Interviewer: The target is N-formylglutamate amidohydrolase from Candidatus Lokiarchaeota archaeon.

Target sequence: MNIVNIQDCFDYERGRIPLIFSVPHGGTYQFENIPDRTSGIYGVDKDTVRLAIDLMENINELFQLNSKDNRTPSYIISKIQRVKIDFNRKESEAFNIKSSLARDIYQYYHNKIHELISFNLDKFKRSLLIDIHGFDKANRPRGFRDVELVLGTNNLETMFKDKISKQDRDKNFRGKIVKKFNELNIPIAPGHPRRREYVLTGGYIVQKYGASRITNSQAIQIEFSDTIRLYDEDLREKTLNSLAHLFFEESNLEQ

Starting minibinder: SYSDWNPDDFIDRAEELAEQGDLGGLDRLRVAFRAFAAANGIPDETVRRVLANFDDAADDDDR

A model of the two together, with the target as the first chain:
């Protein structure tokens, strides 16, 4: 009788560029021997796993086109339903505390992210963690406009080690995304490249692994609307192609 | 009337008032936004984060 092999809970790969993709909430696998969580959010971010894979494939295609070289990001993708383990929470809130197996699985995910960051810092002298999530437009607070993308950096604390002046707040990867999506007329939050984040600001993963905690390690949470993930193939393709170009350019920055 | 506004409209207006040097208008806008937030059930933490953008608009480190 085999106990669950922790490695089988994840799709994991060390890549060849300083990008790391984390996909914590797209999994649908339910382990019977892990108890459900008793509080918090349980919903699956539908199609975030396929979306992240498509995005990473688009990035690799740009490397193949421009340098005839196969270069992929690193990634860790959870197969486990959020109701069992929520990797985007501190350990005391992430799983049913009675389950040592859930704790070991939780720790494996975070240890692998730390290992990938350490490898990137050694190899490339920098690292960018992209935490891929989804939101449903119906769940935005009343009074806020519709958007297709939400970015979270804890108001740039995951992008810069120190506080940054108001006039420089756009000079980073978050600012590049906002500017691109404004050019494309795809609604995004924050709606201005210098604006503070206010509905969603980024969760545990990006705050744990971002620049305020780890020198030269940047992190950004990207939340994709249900429209992009499930309902509008043209918007999805436009979004993923635009992001892939930005990630390709970001991967080629020299320190 | 603010009935058709969203928080980004409030931030845009705050930036406009700050450019005009209308600090009294800015203070009145903060009050109006808090009333808007209450009417829409916007959480207190989100209200603080939106109002931080008003504070940024009023920040005079370039003047």

All structures and binding outcomes here are computed from models, not measured.

The first mutant puts methionine in place of the binder's Asp8, and tryptophan in place of both Asp12 and Asp61. What do those aspartates touch?

Designer: Asp8 forms salt bridges with the target's Arg145 and Arg195 and hydrogen-bonds to its Tyr198. Asp12 also pairs with Arg195, while Asp61 grazes Gln167. Predicted binding falls sharply, with no reliable pose. Removing acids beside the arginines is a plausible cause.

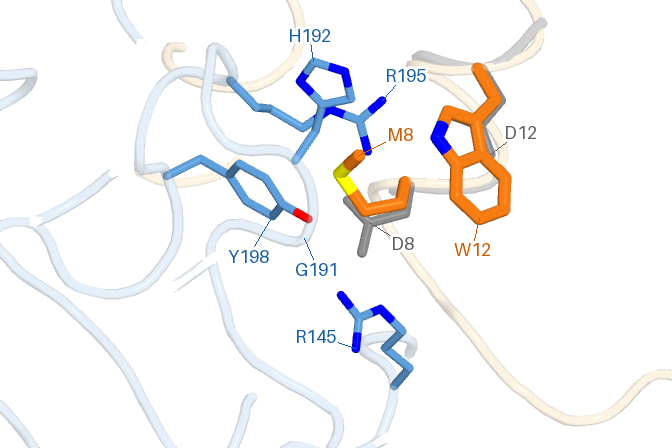
Replacements at 8 and 12, overlaid on the earlier pose near Arg145, Arg195 and Tyr198, with old side chains gray, new ones orange and target residues blue. In every panel, a dashed line is a polar contact in that particular model; only those that persist from model to model count as bonds in the text.

Interviewer: What about isoleucine in place of Asn53?

Designer: Asn53 rests against the target's Arg196 and hydrogen-bonds to its backbone. The mutant is predicted to bind better and becomes the running best. Ile53 gives up that bond but packs against both Arg196 and Tyr198, so nonpolar contact probably pays here. The binder's Asn40 and Arg49 also gain hydrogen bonds to the target.

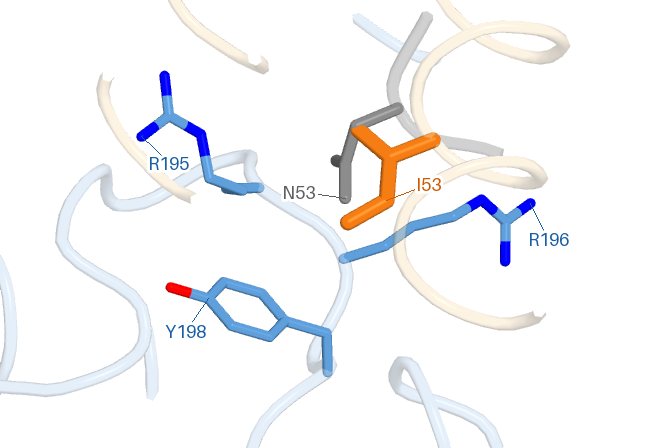
Isoleucine at 53, with Arg195, Arg196 and Tyr198.

Interviewer: And threonine in place of Asn6, with leucine in place of Pro7 and Phe33?

Designer: Asn6 lies against the target's Phe144 and Arg145, Pro7 against Phe144 and Tyr198, and Phe33 has no lasting contact. Computed binding goes up, and all three carry forward. Positions 6 and 7 keep their partners, and Leu7 adds a backbone hydrogen bond to the target's Gly143. Proline lacks the necessary amide hydrogen, which may explain the gain, though no replacement is isolated.

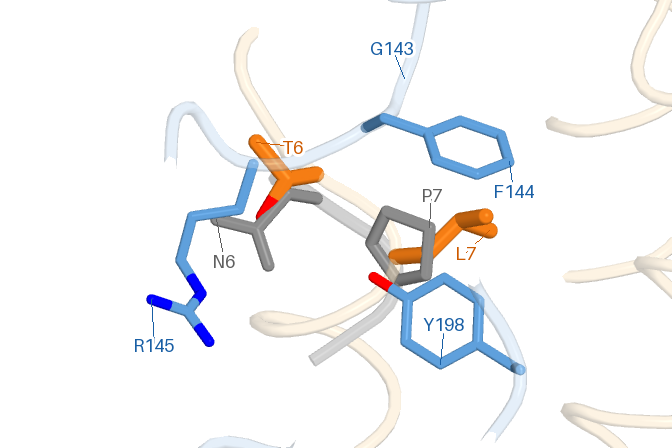
Thr6 and Leu7, with Gly143, Phe144, Arg145 and Tyr198.

Interviewer: Suppose asparagine goes in place of Asp8, and glutamate in place of Asp12 and Asp56?

Designer: Asp8 and Asp12 hold their target arginines, and Asp56 pairs with the target's Arg169 and touches Lys166 and Arg196. This is expected to be a much weaker binder, without a dependable pose. These conservative replacements still remove one charge and lengthen two side chains, which may upset the pairing.

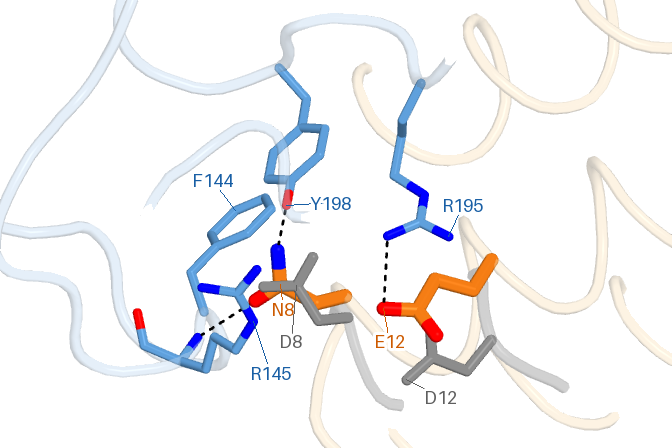
Asn8 and Glu12, with Arg145, Arg195 and Tyr198.

Interviewer: How about asparagine in place of Thr6, methionine in place of Leu7 and glutamate in place of Ile53?

Designer: Thr6 and Leu7 flank the target's Phe144, while Ile53 touches Arg195, Arg196 and Tyr198. Predicted affinity falls. The first two positions keep their contacts. Glu53 gains a salt bridge and hydrogen bond with Arg196 but leaves Tyr198, possibly a poor trade.

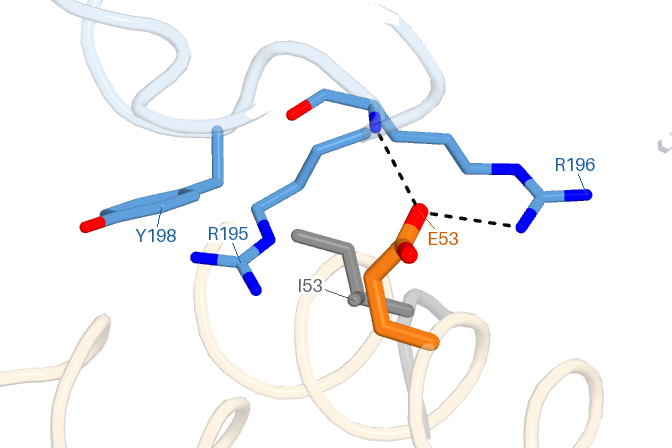
Glutamate at 53, with Arg195, Arg196 and Tyr198.

Interviewer: What of alanine in place of Gly25, threonine in place of Pro43 and valine in place of Thr46?

Designer: Only Thr46 steadily touches the target, at Phe144. Predicted binding is improved, making this the running best. Val46 keeps that contact, and the others still make none. Exchanging a hydroxyl for a methyl may suit the aromatic ring, and alanine may steady the second helix, but their contributions cannot be separated.

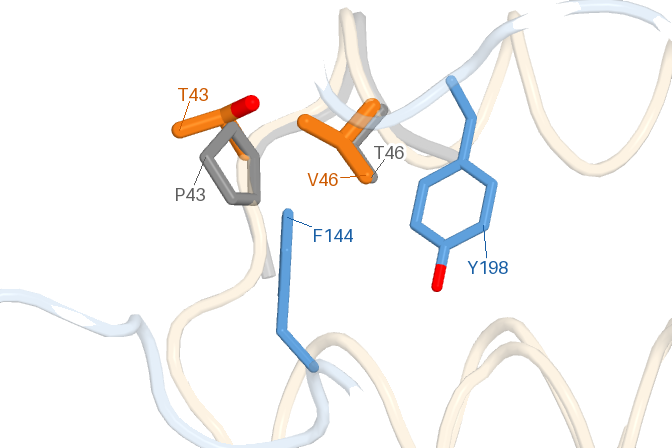
Thr43 and Val46, with Phe144 and Tyr198.

Interviewer: Next is glutamate in place of Leu7, threonine in place of Asp12 and aspartate in place of Glu15.

Designer: Leu7 lies against the target's Phe144 and Tyr198, and both acids pair with Arg195. Computed binding drops steeply, and no convincing pose emerges. A charge between two aromatic rings could be costly, as could weaker pairing with Arg195.

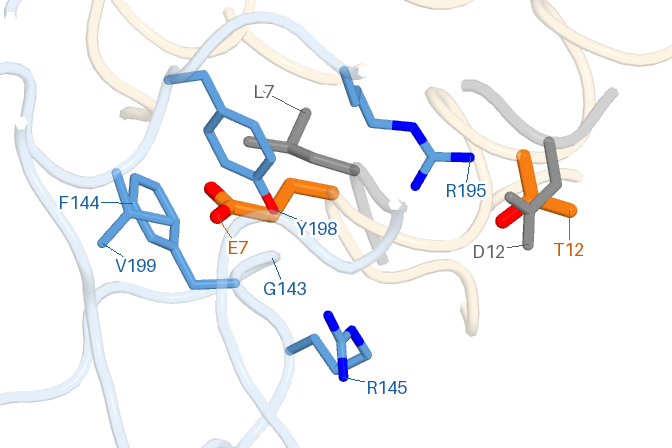
Glu7 and Thr12, overlaid on the earlier pose near Phe144, Arg195 and Tyr198.

Interviewer: And glycine in place of Asp12, isoleucine in place of Phe36 and valine in place of Ala52?

Designer: Asp12 pairs with the target's Arg195, Phe36 rests on Gly143, and Ala52 brushes Arg196. The mutant is predicted to bind far worse, with its placement uncertain. Glycine and branching near the backbone both tend to weaken helices, so the fold may suffer.

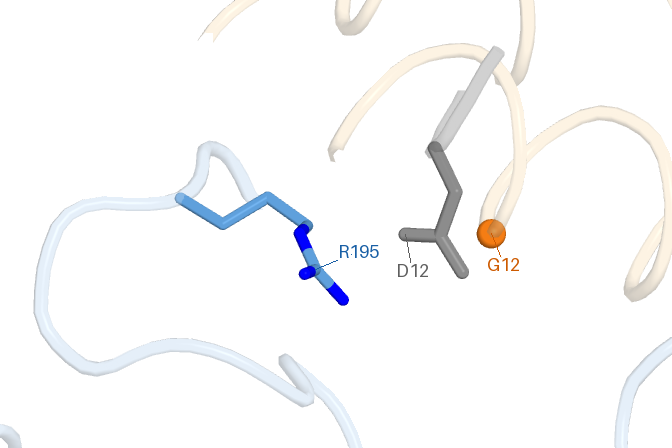
Glycine at 12, with Arg195.

Interviewer: What about leucine in place of Glu15, phenylalanine in place of Ile42 and arginine in place of Asp59?

Designer: Glu15 pairs with the target's Arg195, Ile42 skims Arg142 and Gly143, and Asp59 makes a backbone hydrogen bond to Lys166. Predicted binding is greatly reduced, and no pose is trustworthy. Losing two acids and adding an arginine probably suits this positively charged site badly.

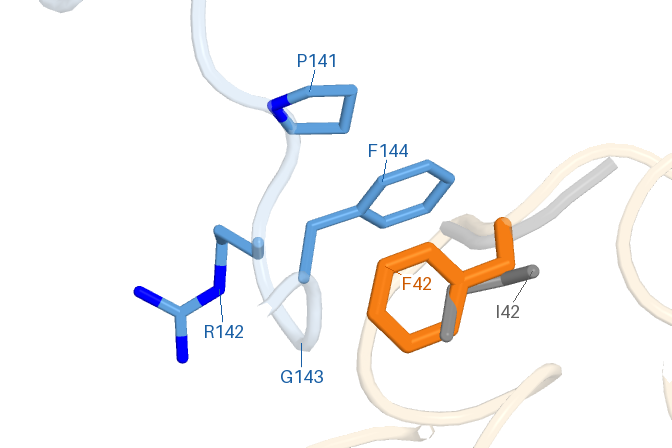
Phenylalanine at 42, overlaid on the earlier pose near Arg142, Gly143 and Phe144.

Interviewer: How does histidine in place of Ile11 fare?

Designer: Ile11 packs against the target's Arg195 and Tyr198. Predicted affinity plunges, leaving no reliable pose. A flat, polar ring presumably cannot substitute for that nonpolar packing.

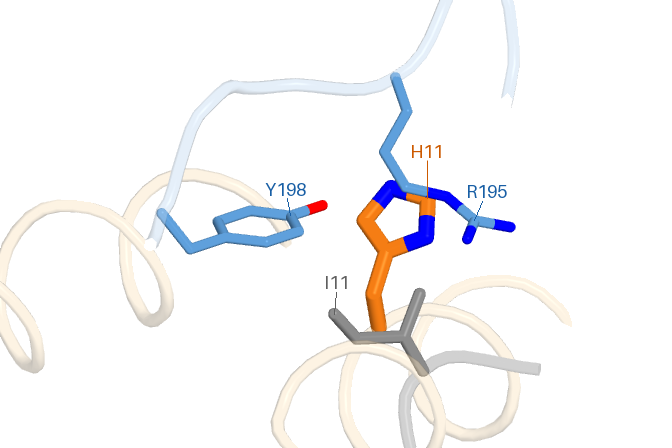
Histidine at 11, with Arg195 and Tyr198.

Interviewer: And isoleucine in place of Val46?

Designer: Val46 touches the target's Phe144. Predicted binding is essentially unchanged, so valine stays. Ile46 also reaches Tyr198, but the extra carbon apparently adds little.

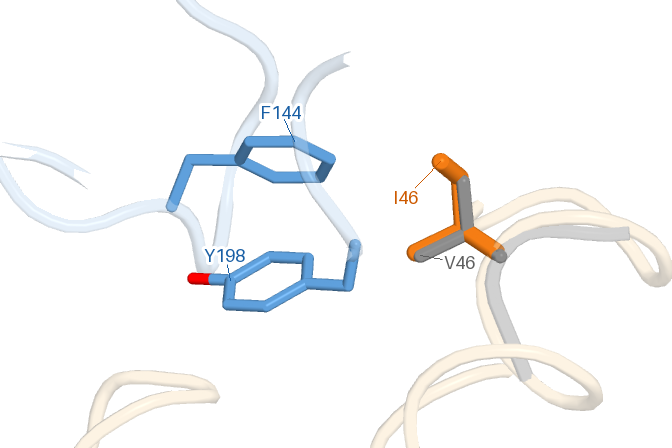
Isoleucine at 46, with Phe144 and Tyr198.

Interviewer: Now take tyrosine in place of Asp12, tryptophan in place of Glu15 and aspartate in place of Ile53.

Designer: Both acids pair with the target's Arg195, and Ile53 touches Arg195, Arg196 and Tyr198. Computed binding holds about level, and the running best stands. Tyr12 hydrogen-bonds to the target's Gly191 backbone, Trp15 lies against Arg195, and Asp53 leaves Tyr198 but bonds to the Arg196 backbone. These contacts may offset the losses, so the salt bridges at 12 and 15 seem replaceable.

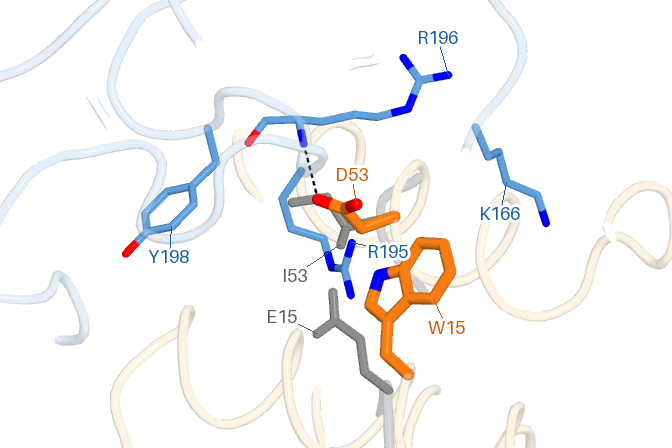
Trp15 and Asp53, with Arg195, Arg196 and Tyr198.

Interviewer: What does glutamate in place of Ile42 do?

Designer: Ile42 only grazes the target's Arg142 and Gly143. A far weaker binder is expected, with no settled pose. Such light contacts do not explain that; perhaps isoleucine supports the binder's own loop.

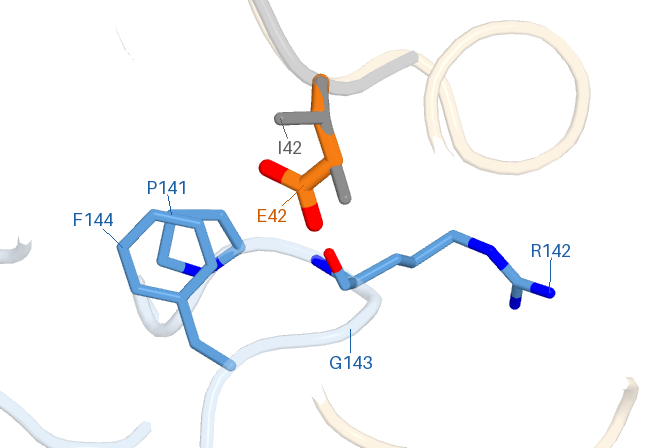
Glutamate at 42, overlaid on the earlier pose near Arg142, Gly143 and Phe144.

Interviewer: And methionine in place of Phe36, glutamate in place of Asp56 and arginine in place of Asp62?

Designer: Phe36 rests on the target's Gly143, Asp56 touches Lys166, Arg169 and Arg196, and Asp62 brushes Lys166 and Gln167. Computed binding goes down a long way. Glu56 forms salt bridges with both arginines but loses the backbone bond to Lys166, while Met36 and Arg62 make no steady contact. The binder's Thr6 also leaves Phe144, so lost packing may outweigh the added charge pairing.

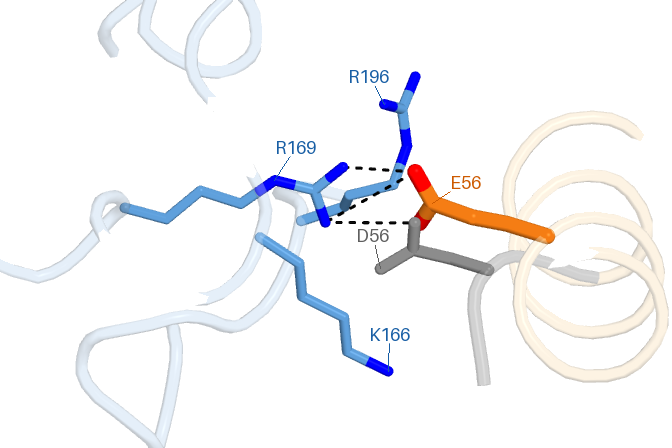
Glutamate at 56, with Lys166, Arg169 and Arg196.

Interviewer: What about serine in place of Thr6?

Designer: Thr6 lies against the target's Phe144 and Arg145. The mutant is predicted to bind much worse. Ser6 keeps only Arg145. Asparagine reaches Phe144 from here too, so serine is probably just too small.

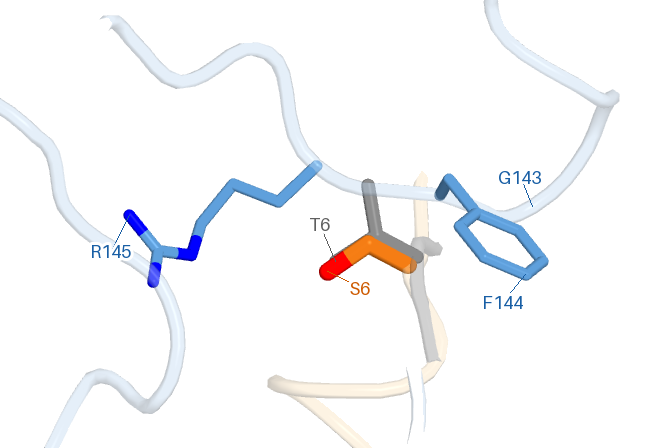
Serine at 6, with Phe144 and Arg145.

Interviewer: How about phenylalanine in place of Leu7, tyrosine in place of Val46 and leucine in place of Arg49?

Designer: Leu7 and Val46 share the target's Phe144, with Leu7 also meeting Gly143 and Tyr198. Arg49 packs against Tyr198 and Thr201 and hydrogen-bonds to the Tyr198 backbone. Predicted affinity falls heavily. The new rings add packing on the target's Gly143 and Pro141, but Leu49 loses the hydrogen bond and Thr201. Either those losses or crowding could be responsible.

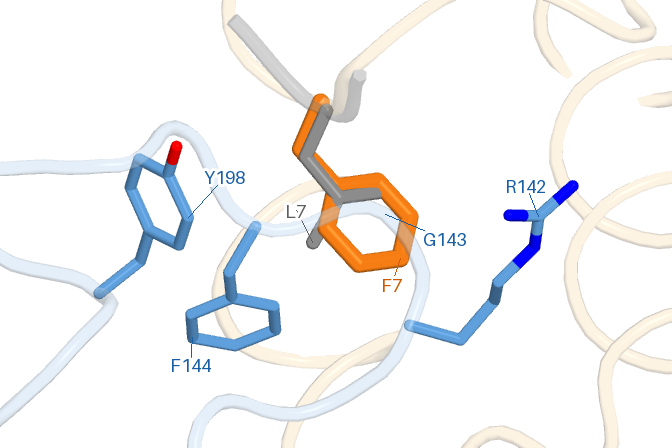
Phenylalanine at 7, with Gly143, Phe144 and Tyr198.

Interviewer: Then glutamine in place of Glu15, arginine in place of Val50 and tryptophan in place of Asp56?

Designer: Glu15 pairs with the target's Arg195, Val50 touches Tyr198, and Asp56 pairs with Arg169. Predicted binding is severely reduced, with no credible pose. Two salt bridges become impossible, and Arg50 may be too large and charged for its spot.

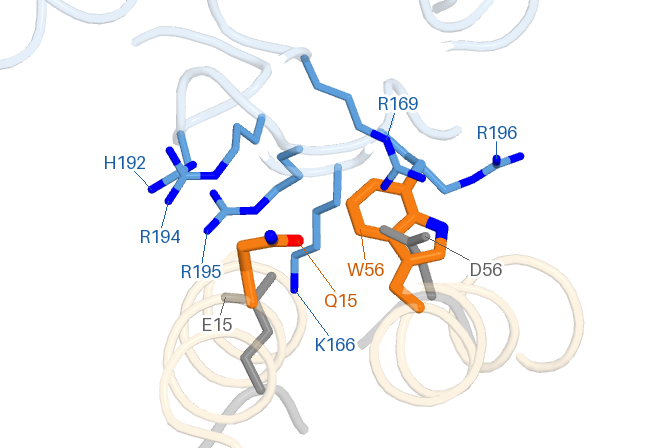
Gln15 and Trp56, with Arg169, Arg195 and Arg196.

Interviewer: And leucine in place of Val50, glutamate in place of Ile53 and tyrosine in place of Asp56?

Designer: Val50 and Ile53 both meet the target's Tyr198, and Asp56 pairs with Arg169. This is expected to bind far worse, and its pose is unresolved. Disturbed packing around Tyr198 and the missing acid at 56 may both contribute.

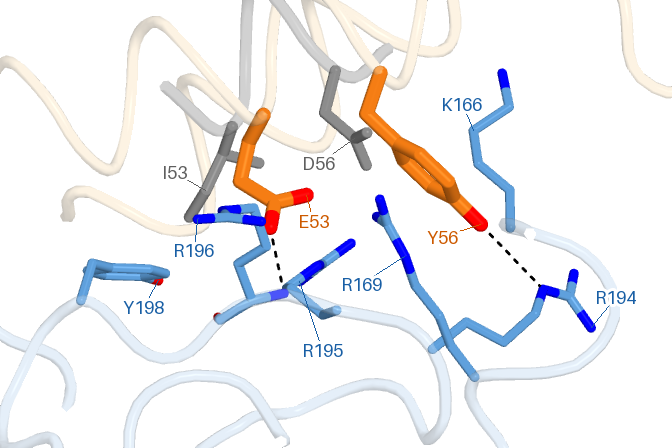
Glu53 and Tyr56, with Arg169, Arg196 and Tyr198.

Interviewer: Which design comes out best overall?

Designer: The one carrying Thr6, Leu7, Ala25, Leu33, Thr43, Val46 and Ile53. It is predicted to bind far better than the start, with a confidently modelled interface.

Final sequence: SYSDWTLDDFIDRAEELAEQGDLGALDRLRVALRAFAAANGITDEVVRRVLAIFDDAADDDDR

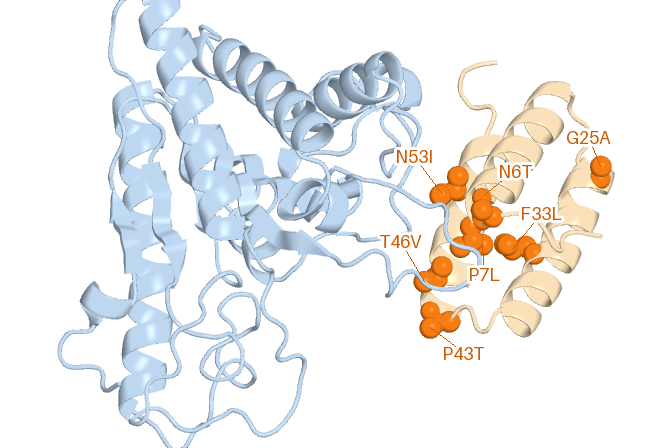
The final complex, with the target pale blue, the binder pale orange and the changed side chains as orange spheres.

Interviewer: What does this target want from a binder?

Designer: The predictions favor moderately sized nonpolar side chains around the target's Phe144 and Tyr198: the binder's Leu7, Ile11, Val50, Ile53, and valine or isoleucine at 46. Thr6 adds packing on Phe144, and a free backbone amide at 7 can bond to Gly143. Around these, they favor Asp8 facing the target's Arg145 and Arg195, Asp56 facing Arg169, and Arg49 reaching the Tyr198 backbone. Acids at 12 and 15 suit Arg195, although aromatics are tolerated there in one combination.

The clearest things to avoid are histidine at 11, glutamate at 42 and serine at 6, each heavily penalized alone. Replacing Asp8, Phe36 or Asp56 also looks risky, though that evidence comes only from combined replacements.